Biochemist: The starting design is a nanobody against an archaeal DUF5680 domain-containing protein.

The nanobody reads: QVQLQESGGGLVQAGGSLRLSCAASGNLLSIYTVGWYRQAPGKEREFVAAINRGGITEYADSVKGRFTISRDNAKNTVYLQMNSLKPEDTAVYYCASFASDYWGQGTQVTVSS

The target reads: MTFKLGFDLGELTNFILRARKHGYVGGAEKLIKPQRPGFKEFQPYVKGDFEYVDSYAGYYYAPGQEVIRYKEAPVWNMSYNGGMLLRFHGDLEFSKKTYEFLKKALAEVKPERPFRGPERFTDGNFKYHDESEGDITNFKGTERIFFRGVEVYRQDYIGGLIIPKGYQGRYAHNK

Predicted structure:
């Protein structure tokens, strides 16, 4: 079903996956001057009428948000919080290894569950687990990384469509 | 590069105590997080306890309240104090940094009933 906002959920899903593959997963991230002091904001990824922006603050714990705009209106977001577990804060070398593994895991995401990574992924001593509920319109989940059987990373996320105050049910109908 | 060597294992009666040592061959402060693991015969190696450079600790549920991990950077050593030992604590105990890709020989702990 095409939403009133002029896009369907398949288009949204494909755009999200492409933006992440280009940016964080694909290594094409370029920092820009942040609108919020102390945050890291990346150059927007734009294709057609869609725009993707990711911003966060911190490193070991790094809360942030992805926002998608369609024709300049915000239509979707995912907020996230978490990172390395407390006992690894300050361990830069191990945290880098963990985040490099995370990028590999996120590259294995499928359109059927497009929020973070696959339900399971293993590379060497690292194992990635992700559990989610909901769909692209309203979802939440938790991703975890284990190293040698020890949980070392945990991130919670939540997201879905952005519904403005002026909504009168029209986005649920064809244009 | 820093290497870790386990010692202090032995035979002890149930309910007894033992302290394991994990000595570093270099500056222990360069090893930010050190963990203890154990492997019983026929079982997979399992996590026991960890401590970071700032002294923050974590314990497996099976050892909470009985085991204490500590670090003495001046002596270049991490310790595992094991109290109220049980036969199921019998294993080879290993220490390792989380950045390390290898295991040492370990130290055998045997708890008799």
């Amino acid at each position: 079903m095409t939403f009133k906002l002029g896009f369907d959920l398949g288009e949204l899903t494909n755009f999200i996956l492409r933006a992440r593959k280009h940016g964080y997963v694909g290594g094409a991230e370029k920092l820009i001057k942040p609108q919020r002091p102390g945050f890291k904001e990346f150059q927007p990824y734009v294709k057609g009428d869609f725009e993707y922006v990711d911003s966060y603050a911190g490193y070991y714990y790094a809360p942030g948000q992805e926002v998608i705009r369609y024709k300049e209106a915000p239509v979707w977001n995912m907020s996230y919080n978490g990172g390395m577990l407390l006992r690894f804060h300050g361990d830069l070398e191990f945290s880098k290894k963990t985040y490099e593994f995370l990028k590999k895991a996120l590259a294995e995401v499928k359109p059927e569950r497009p929020f973070r990574g696959p339900e399971r992924f293993t590379d060497g001593n690292f194992k990635y687990h992700d559990e989610s509920e909901g769909d692209i319109t309203n979802f939440k989940g938790t991703e975890r990384i284990f190293f040698r059987g020890v949980e070392v990373y945990r991130q919670d996320y939540i997201g879905g469509l952005i519904i403005p105050k002026g909504y009168q049910g029209r986005y649920a109908h064809n244009k | 590069q820093v290497q870790l060597q386990e010692s202090g294992g032995g035979l002890v009666q149930a309910g007894g105590s033992l302290r394991l040592s994990c000595a570093a061959s270099g500056n222990l402060l360069s090893i930010y997080t050190v963990g203890w693991y154990r492997q019983a015969p026929g079982k997979e190696r399992e996590f026991v306890a960890a401590i970071n450079r700032g002294g923050i600790t974590e314990y497996a549920d099976s050892v909470k309240g009985r085991f204490t991990i500590s670090r003495d950077n001046a002596k270049n050593t991490v310790y595992l104090q094991m109290n109220s030992l049980k036969p199921e604590d019998t294993a080879v105990y290993y220490c390792a940094s989380f950045a390390s890709d290898y295991w040492g020989q370990g130290t055998q702990v045997t708890v008799s009933s």

How does one sit on the other?

Structural biologist: The prediction cannot place it reliably. All structures and outcomes here are computed, with nothing measured in a lab. Numbering runs sequentially along each chain, without an antibody scheme.

Biochemist: Each round is compared with the best design so far, the parent sequence. What do the nanobody swaps Y32W in CDR1 and S97I in CDR3 do?

Structural biologist: Neither original residue has assignable contacts. The pair comes out behind in the prediction and is dropped. The variant also lacks a settled position, so contacts offer no explanation.

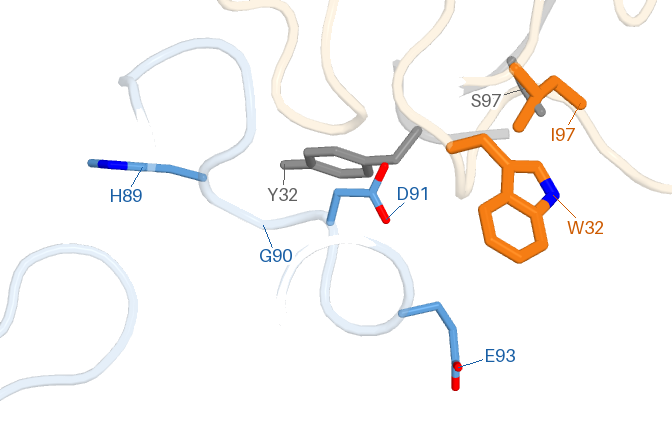
Y32W and S97I near target H89, G90, D91 and E93, with old side chains gray, new ones orange and target residues blue. Dashes in these pictures mark polar contacts in a single prediction; the discussion ignores those that don't recur across predictions.

Biochemist: What about E58F in CDR2 with D101E in CDR3?

Structural biologist: Again, the old contacts are unknown. The calculation strongly favors this pair, which enters the parent sequence. The nanobody now has a defined position: F58 rests against target R87, F88 and V150, while E101 grazes target K97 and R148. Covering a largely nonpolar patch with a ring instead of a carboxylate plausibly helps, though neither swap is tested alone.

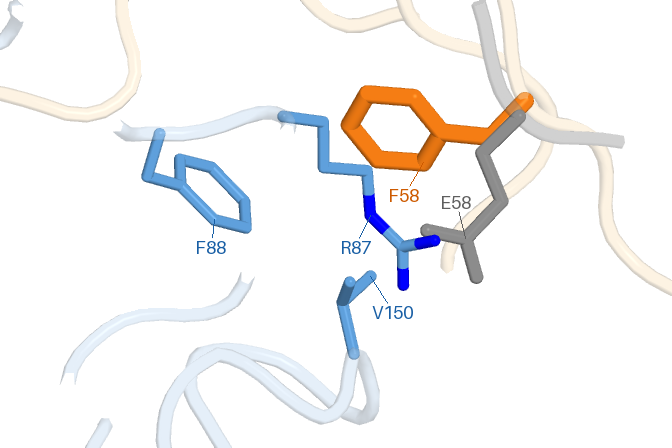
E58F with target R87, F88 and V150.

Biochemist: And Y32R with N52Y in CDR2?

Structural biologist: Y32 lies against target G90 and D91 and hydrogen-bonds to the backbone of H89; N52 bonds to the backbone of target R87. The modelled interaction gets much weaker, so both swaps are discarded. No reliable placement remains. Tyrosine may be too bulky to replace asparagine's short backbone link, but arginine could also be responsible.

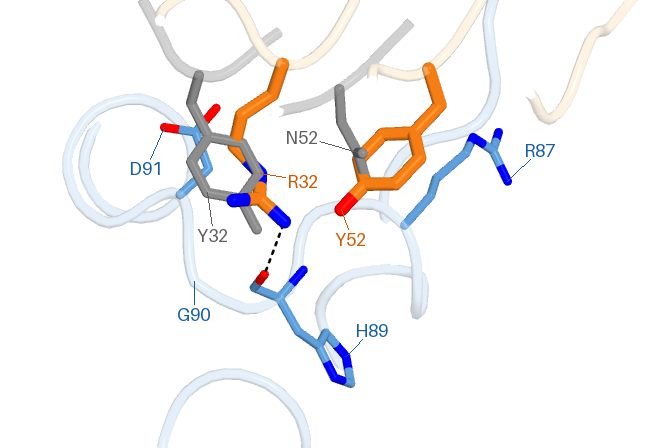
Y32R and N52Y with target R87, H89, G90 and D91.

Biochemist: How does T33I in CDR1 fare with F58L?

Structural biologist: T33 brushes target F88 and D91, while F58 covers target R87, F88 and V150. The pair is predicted to be neutral, and the parent sequence stays. L58 keeps R87 and V150, and I33 takes up F88, perhaps compensating for the missing ring. Nanobody I56 settles against target R87, and F98 gains target V152 and a backbone bond to R148, while A99 loses its bond to target K97.

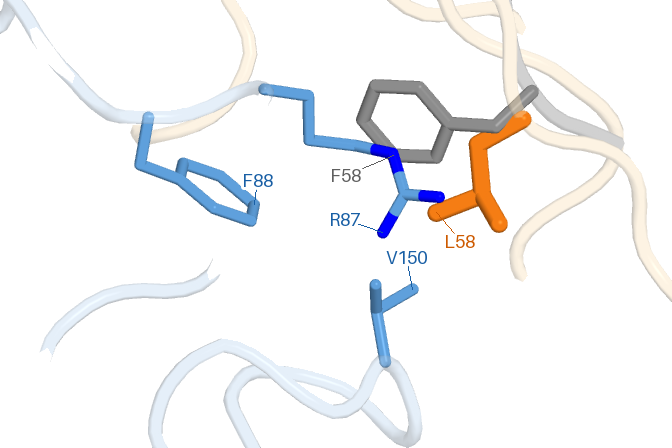
F58L beside target R87, F88 and V150.

Biochemist: What does T33F do alone?

Structural biologist: Threonine has only those light contacts with target F88 and D91. The swap is disfavored by the calculation and left behind. F33 presses against target R87 and F88, but nanobody F58 loses F88, suggesting that the two rings compete for one surface.

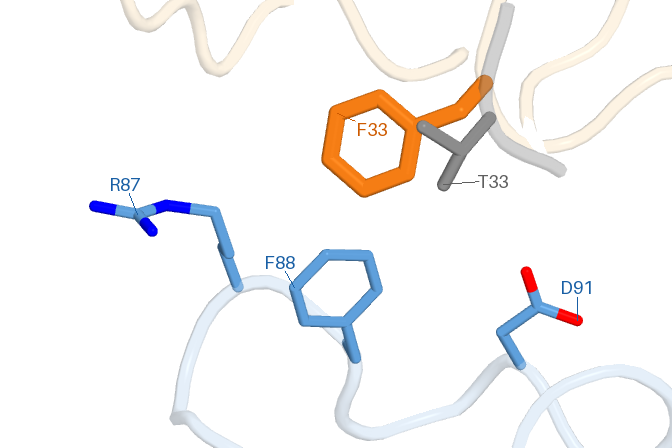
T33F beside target R87, F88 and D91.

Biochemist: What about N52D with S100R in CDR3?

Structural biologist: N52 bonds to the backbone of target R87, and the backbone of S100 bonds to target R148. These swaps are predicted to be highly deleterious and are not kept. The binding position becomes uncertain. Aspartate lacks asparagine's hydrogen-bond donor, and arginine brings positive charge toward R148; either could hurt.

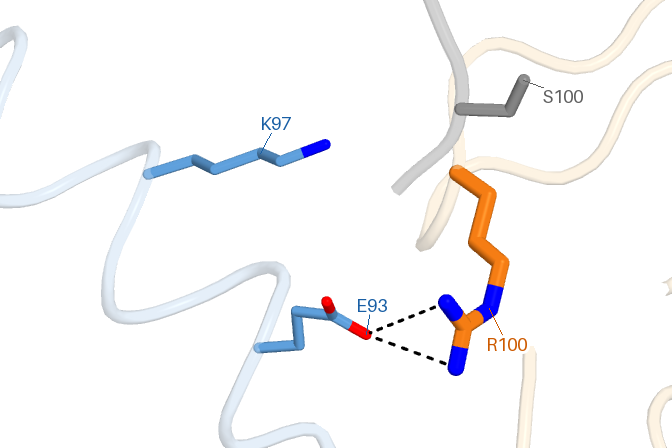
S100R with target E93 and K97.

Biochemist: And Y32F together with N52Y?

Structural biologist: Both original side chains bond to the target backbone, Y32 at H89 and N52 at R87. The variant comes out far behind in the prediction and is set aside. It has no dependable placement. Both rounds containing N52Y so far go badly, which casts suspicion on it without isolating it.

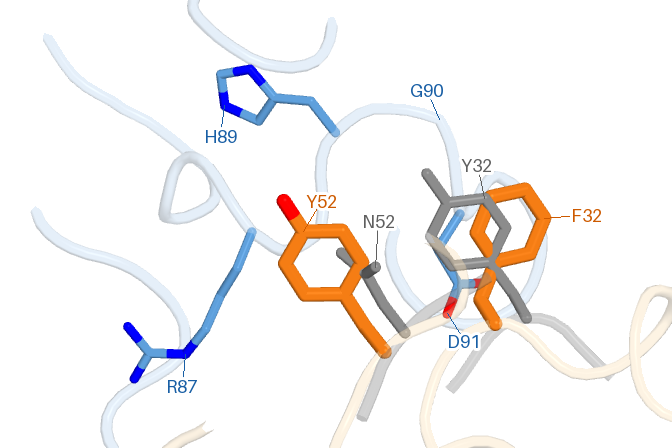
Y32F and N52Y near target R87, H89, G90 and D91.

Biochemist: What happens with F58Q plus F98I in CDR3?

Structural biologist: F58 covers target R87, F88 and V150, and F98 nestles among target F88, F94, F147 and V150. The calculation heavily disfavors the pair, so both phenylalanines stay. New contacts cannot be assigned. Removing both rings probably leaves too little to cover this hydrophobic patch.

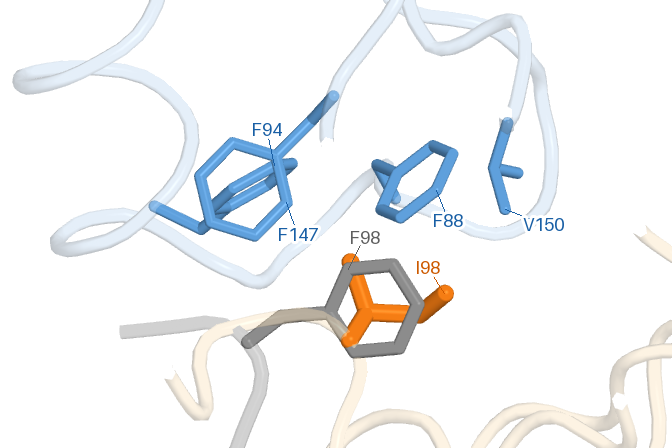
F98I with target F88, F94, F147 and V150.

Biochemist: How about I56D in CDR2 with S100W?

Structural biologist: I56 skims target R87, and S100 has its backbone bond to target R148. The modelled interaction weakens sharply, and neither swap is retained. The nanobody loses its defined position. An acid near R87 might sound attractive, but burying a charge or accommodating tryptophan could be costly.

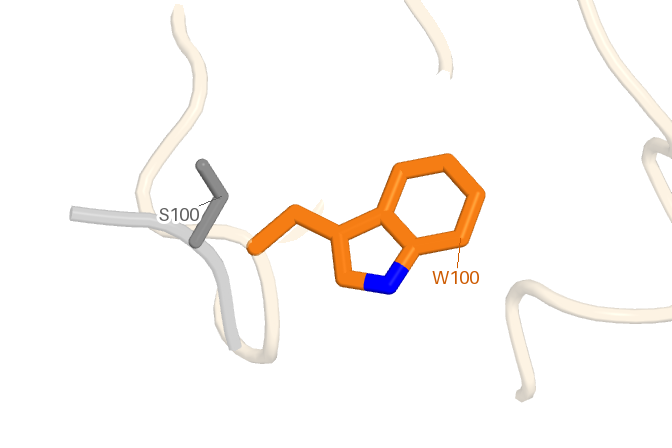
S100W, with no target residue close enough to be drawn.

Biochemist: And Y32F with F98Y?

Structural biologist: Y32 meets the target's H89 to D91 loop, and F98 sits in the hydrophobic patch. The combination is predicted to be very harmful, leaving the parent sequence unchanged. No trustworthy arrangement emerges. A hydroxyl at 98 may be unwelcome among nonpolar neighbors, although the loss of one at 32 confounds that reading.

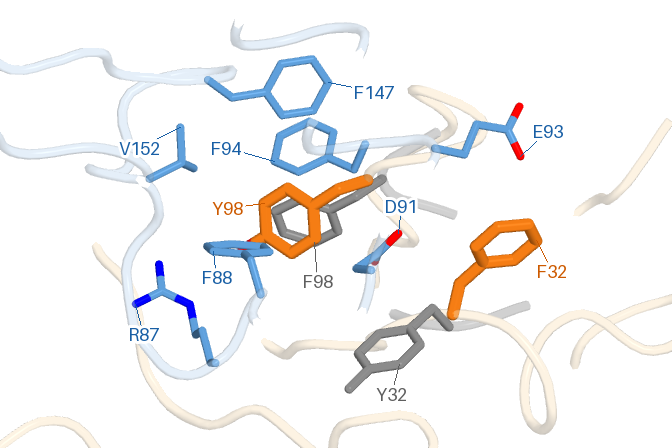
F98Y and Y32F with target R87, F88, D91, E93, F94, F147 and V152.

Biochemist: What does A99S in CDR3 do?

Structural biologist: The backbone of A99 hydrogen-bonds to target K97. Serine comes out ahead in the prediction and joins the parent sequence. It keeps that bond and adds contact with target E93. A small polar side chain probably suits these charged neighbors.

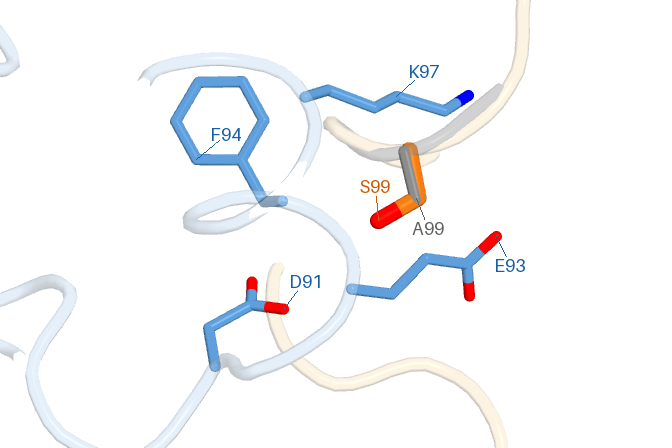
A99S with target D91, E93, F94 and K97.

Biochemist: What about T33S?

Structural biologist: In the updated parent sequence, T33 hydrogen-bonds to target D91. Serine is strongly disfavored by the calculation, so threonine stays. S33 makes only glancing contact with target R87 and D91, without the bond. Threonine's methyl group may hold its hydroxyl in a useful orientation.

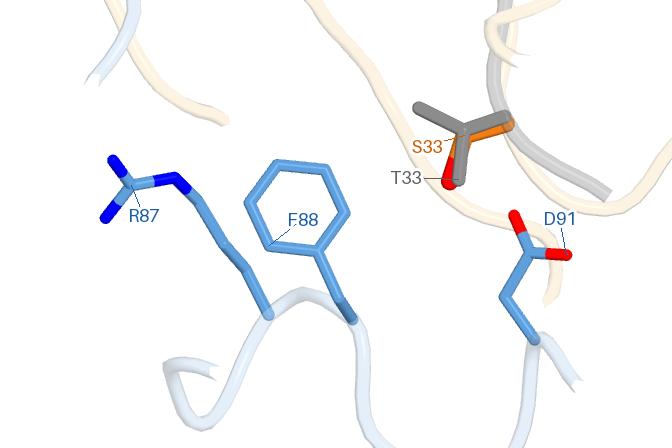
T33S near target R87, F88 and D91.

Biochemist: And Y32S?

Structural biologist: Y32 still bonds to the backbone of target H89 and lies over G90 and D91. The modelled interaction gets weaker, and the swap is dropped. S32 touches and hydrogen-bonds to target D91, while nanobody T33 loses its own bond there and F98 gains target V150. Those gains apparently cannot replace the ring's coverage and the lost bonds.

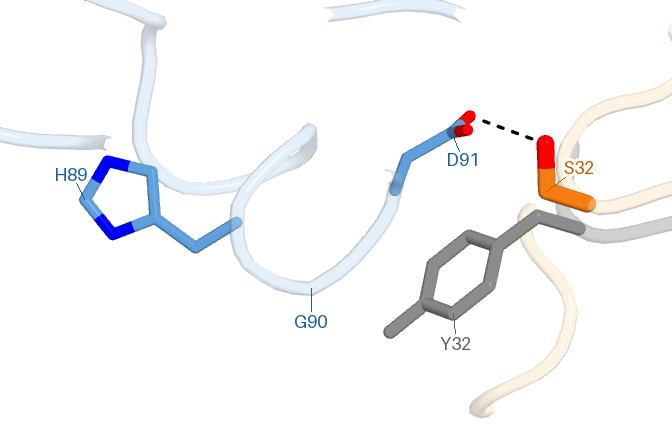
Y32S beside target H89, G90 and D91.

Biochemist: How do A96Y and E101L, both in CDR3, fare?

Structural biologist: A96 just reaches target R148, and E101 now hydrogen-bonds to target N125. The pair falls far behind in the prediction and is not carried forward. Its placement is unresolved. Tyrosine might crowd R148, and leucine's side chain cannot hydrogen-bond, but their effects are inseparable here.

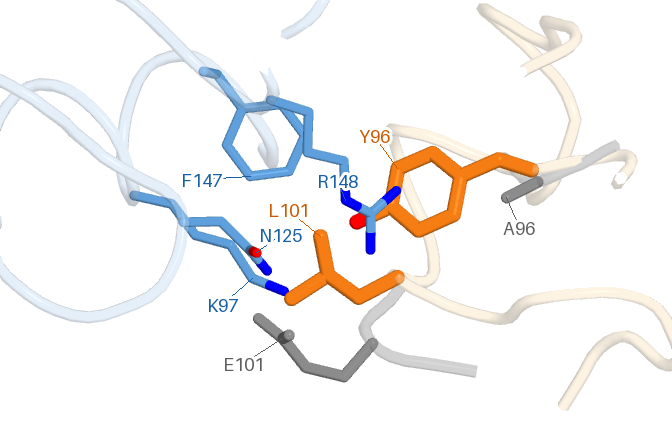
E101L and A96Y laid onto the earlier design's pose, with target K97, N125, F147 and R148.

Biochemist: What about Y32F with S97G?

Structural biologist: Y32 holds target H89, G90 and D91, and the backbone of S97 bonds to target R148. Together the swaps are predicted to be beneficial, and both are kept. F32 still covers G90 and D91 without the H89 bond, while G97 makes no consistent contact. Nanobody F98 gains a backbone bond to target R148 and contacts with V150 and V152. Meanwhile T33 loses its bond to target D91, and S99 loses its E93 contact and K97 bond. Glycine may let CDR3 seat F98 more snugly, though neither swap can take sole credit.

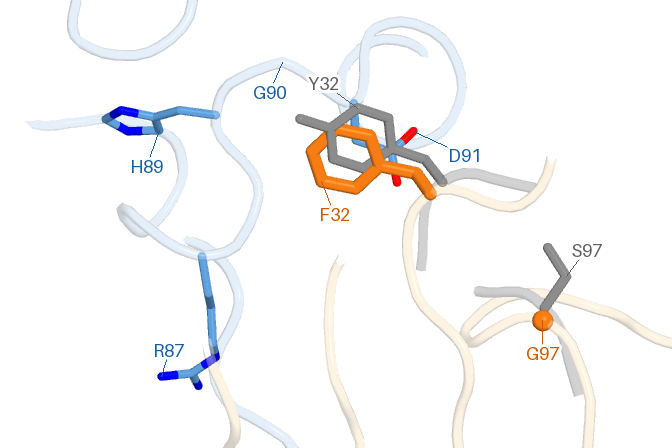
Y32F and S97G with target R87, H89, G90 and D91.

Biochemist: Which design is best overall?

Structural biologist: That one, carrying Y32F, E58F, S97G, A99S and D101E. It is predicted to be far better than the start, with a confidently modelled interface.

Its sequence is: QVQLQESGGGLVQAGGSLRLSCAASGNLLSIFTVGWYRQAPGKEREFVAAINRGGITFYADSVKGRFTISRDNAKNTVYLQMNSLKPEDTAVYYCAGFSSEYWGQGTQVTVSS

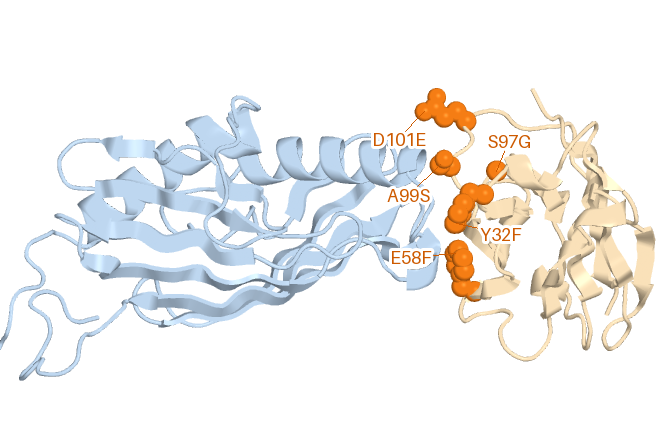
The whole final complex, target pale blue and nanobody pale orange, with side chains that differ from the start as orange spheres.

Biochemist: So what does this target want from a binder?

Structural biologist: The predictions favor hydrophobic coverage, centered on nanobody F98 against target F88, F94, F147, V150 and V152, and F58 against R87, F88 and V150. Leucine at 58 is tolerated alongside I33. Around that center, nanobody I56 meets target R87, S99 meets F94 and F147, and framework F47 meets V150.

Target R148 rests against framework Y37 and W103 and bonds to the nanobody backbone at 98 and 100. The calculations also favor a ring at 32 over target G90 and D91, keeping N52 for its bond to R87's backbone, and small residues at 97 and 99.

They argue against serine at 32 and serine or phenylalanine at 33. Less certainly, because those swaps come in pairs, they discourage replacing N52 or F98, or adding bulk at 96, 97 or 100.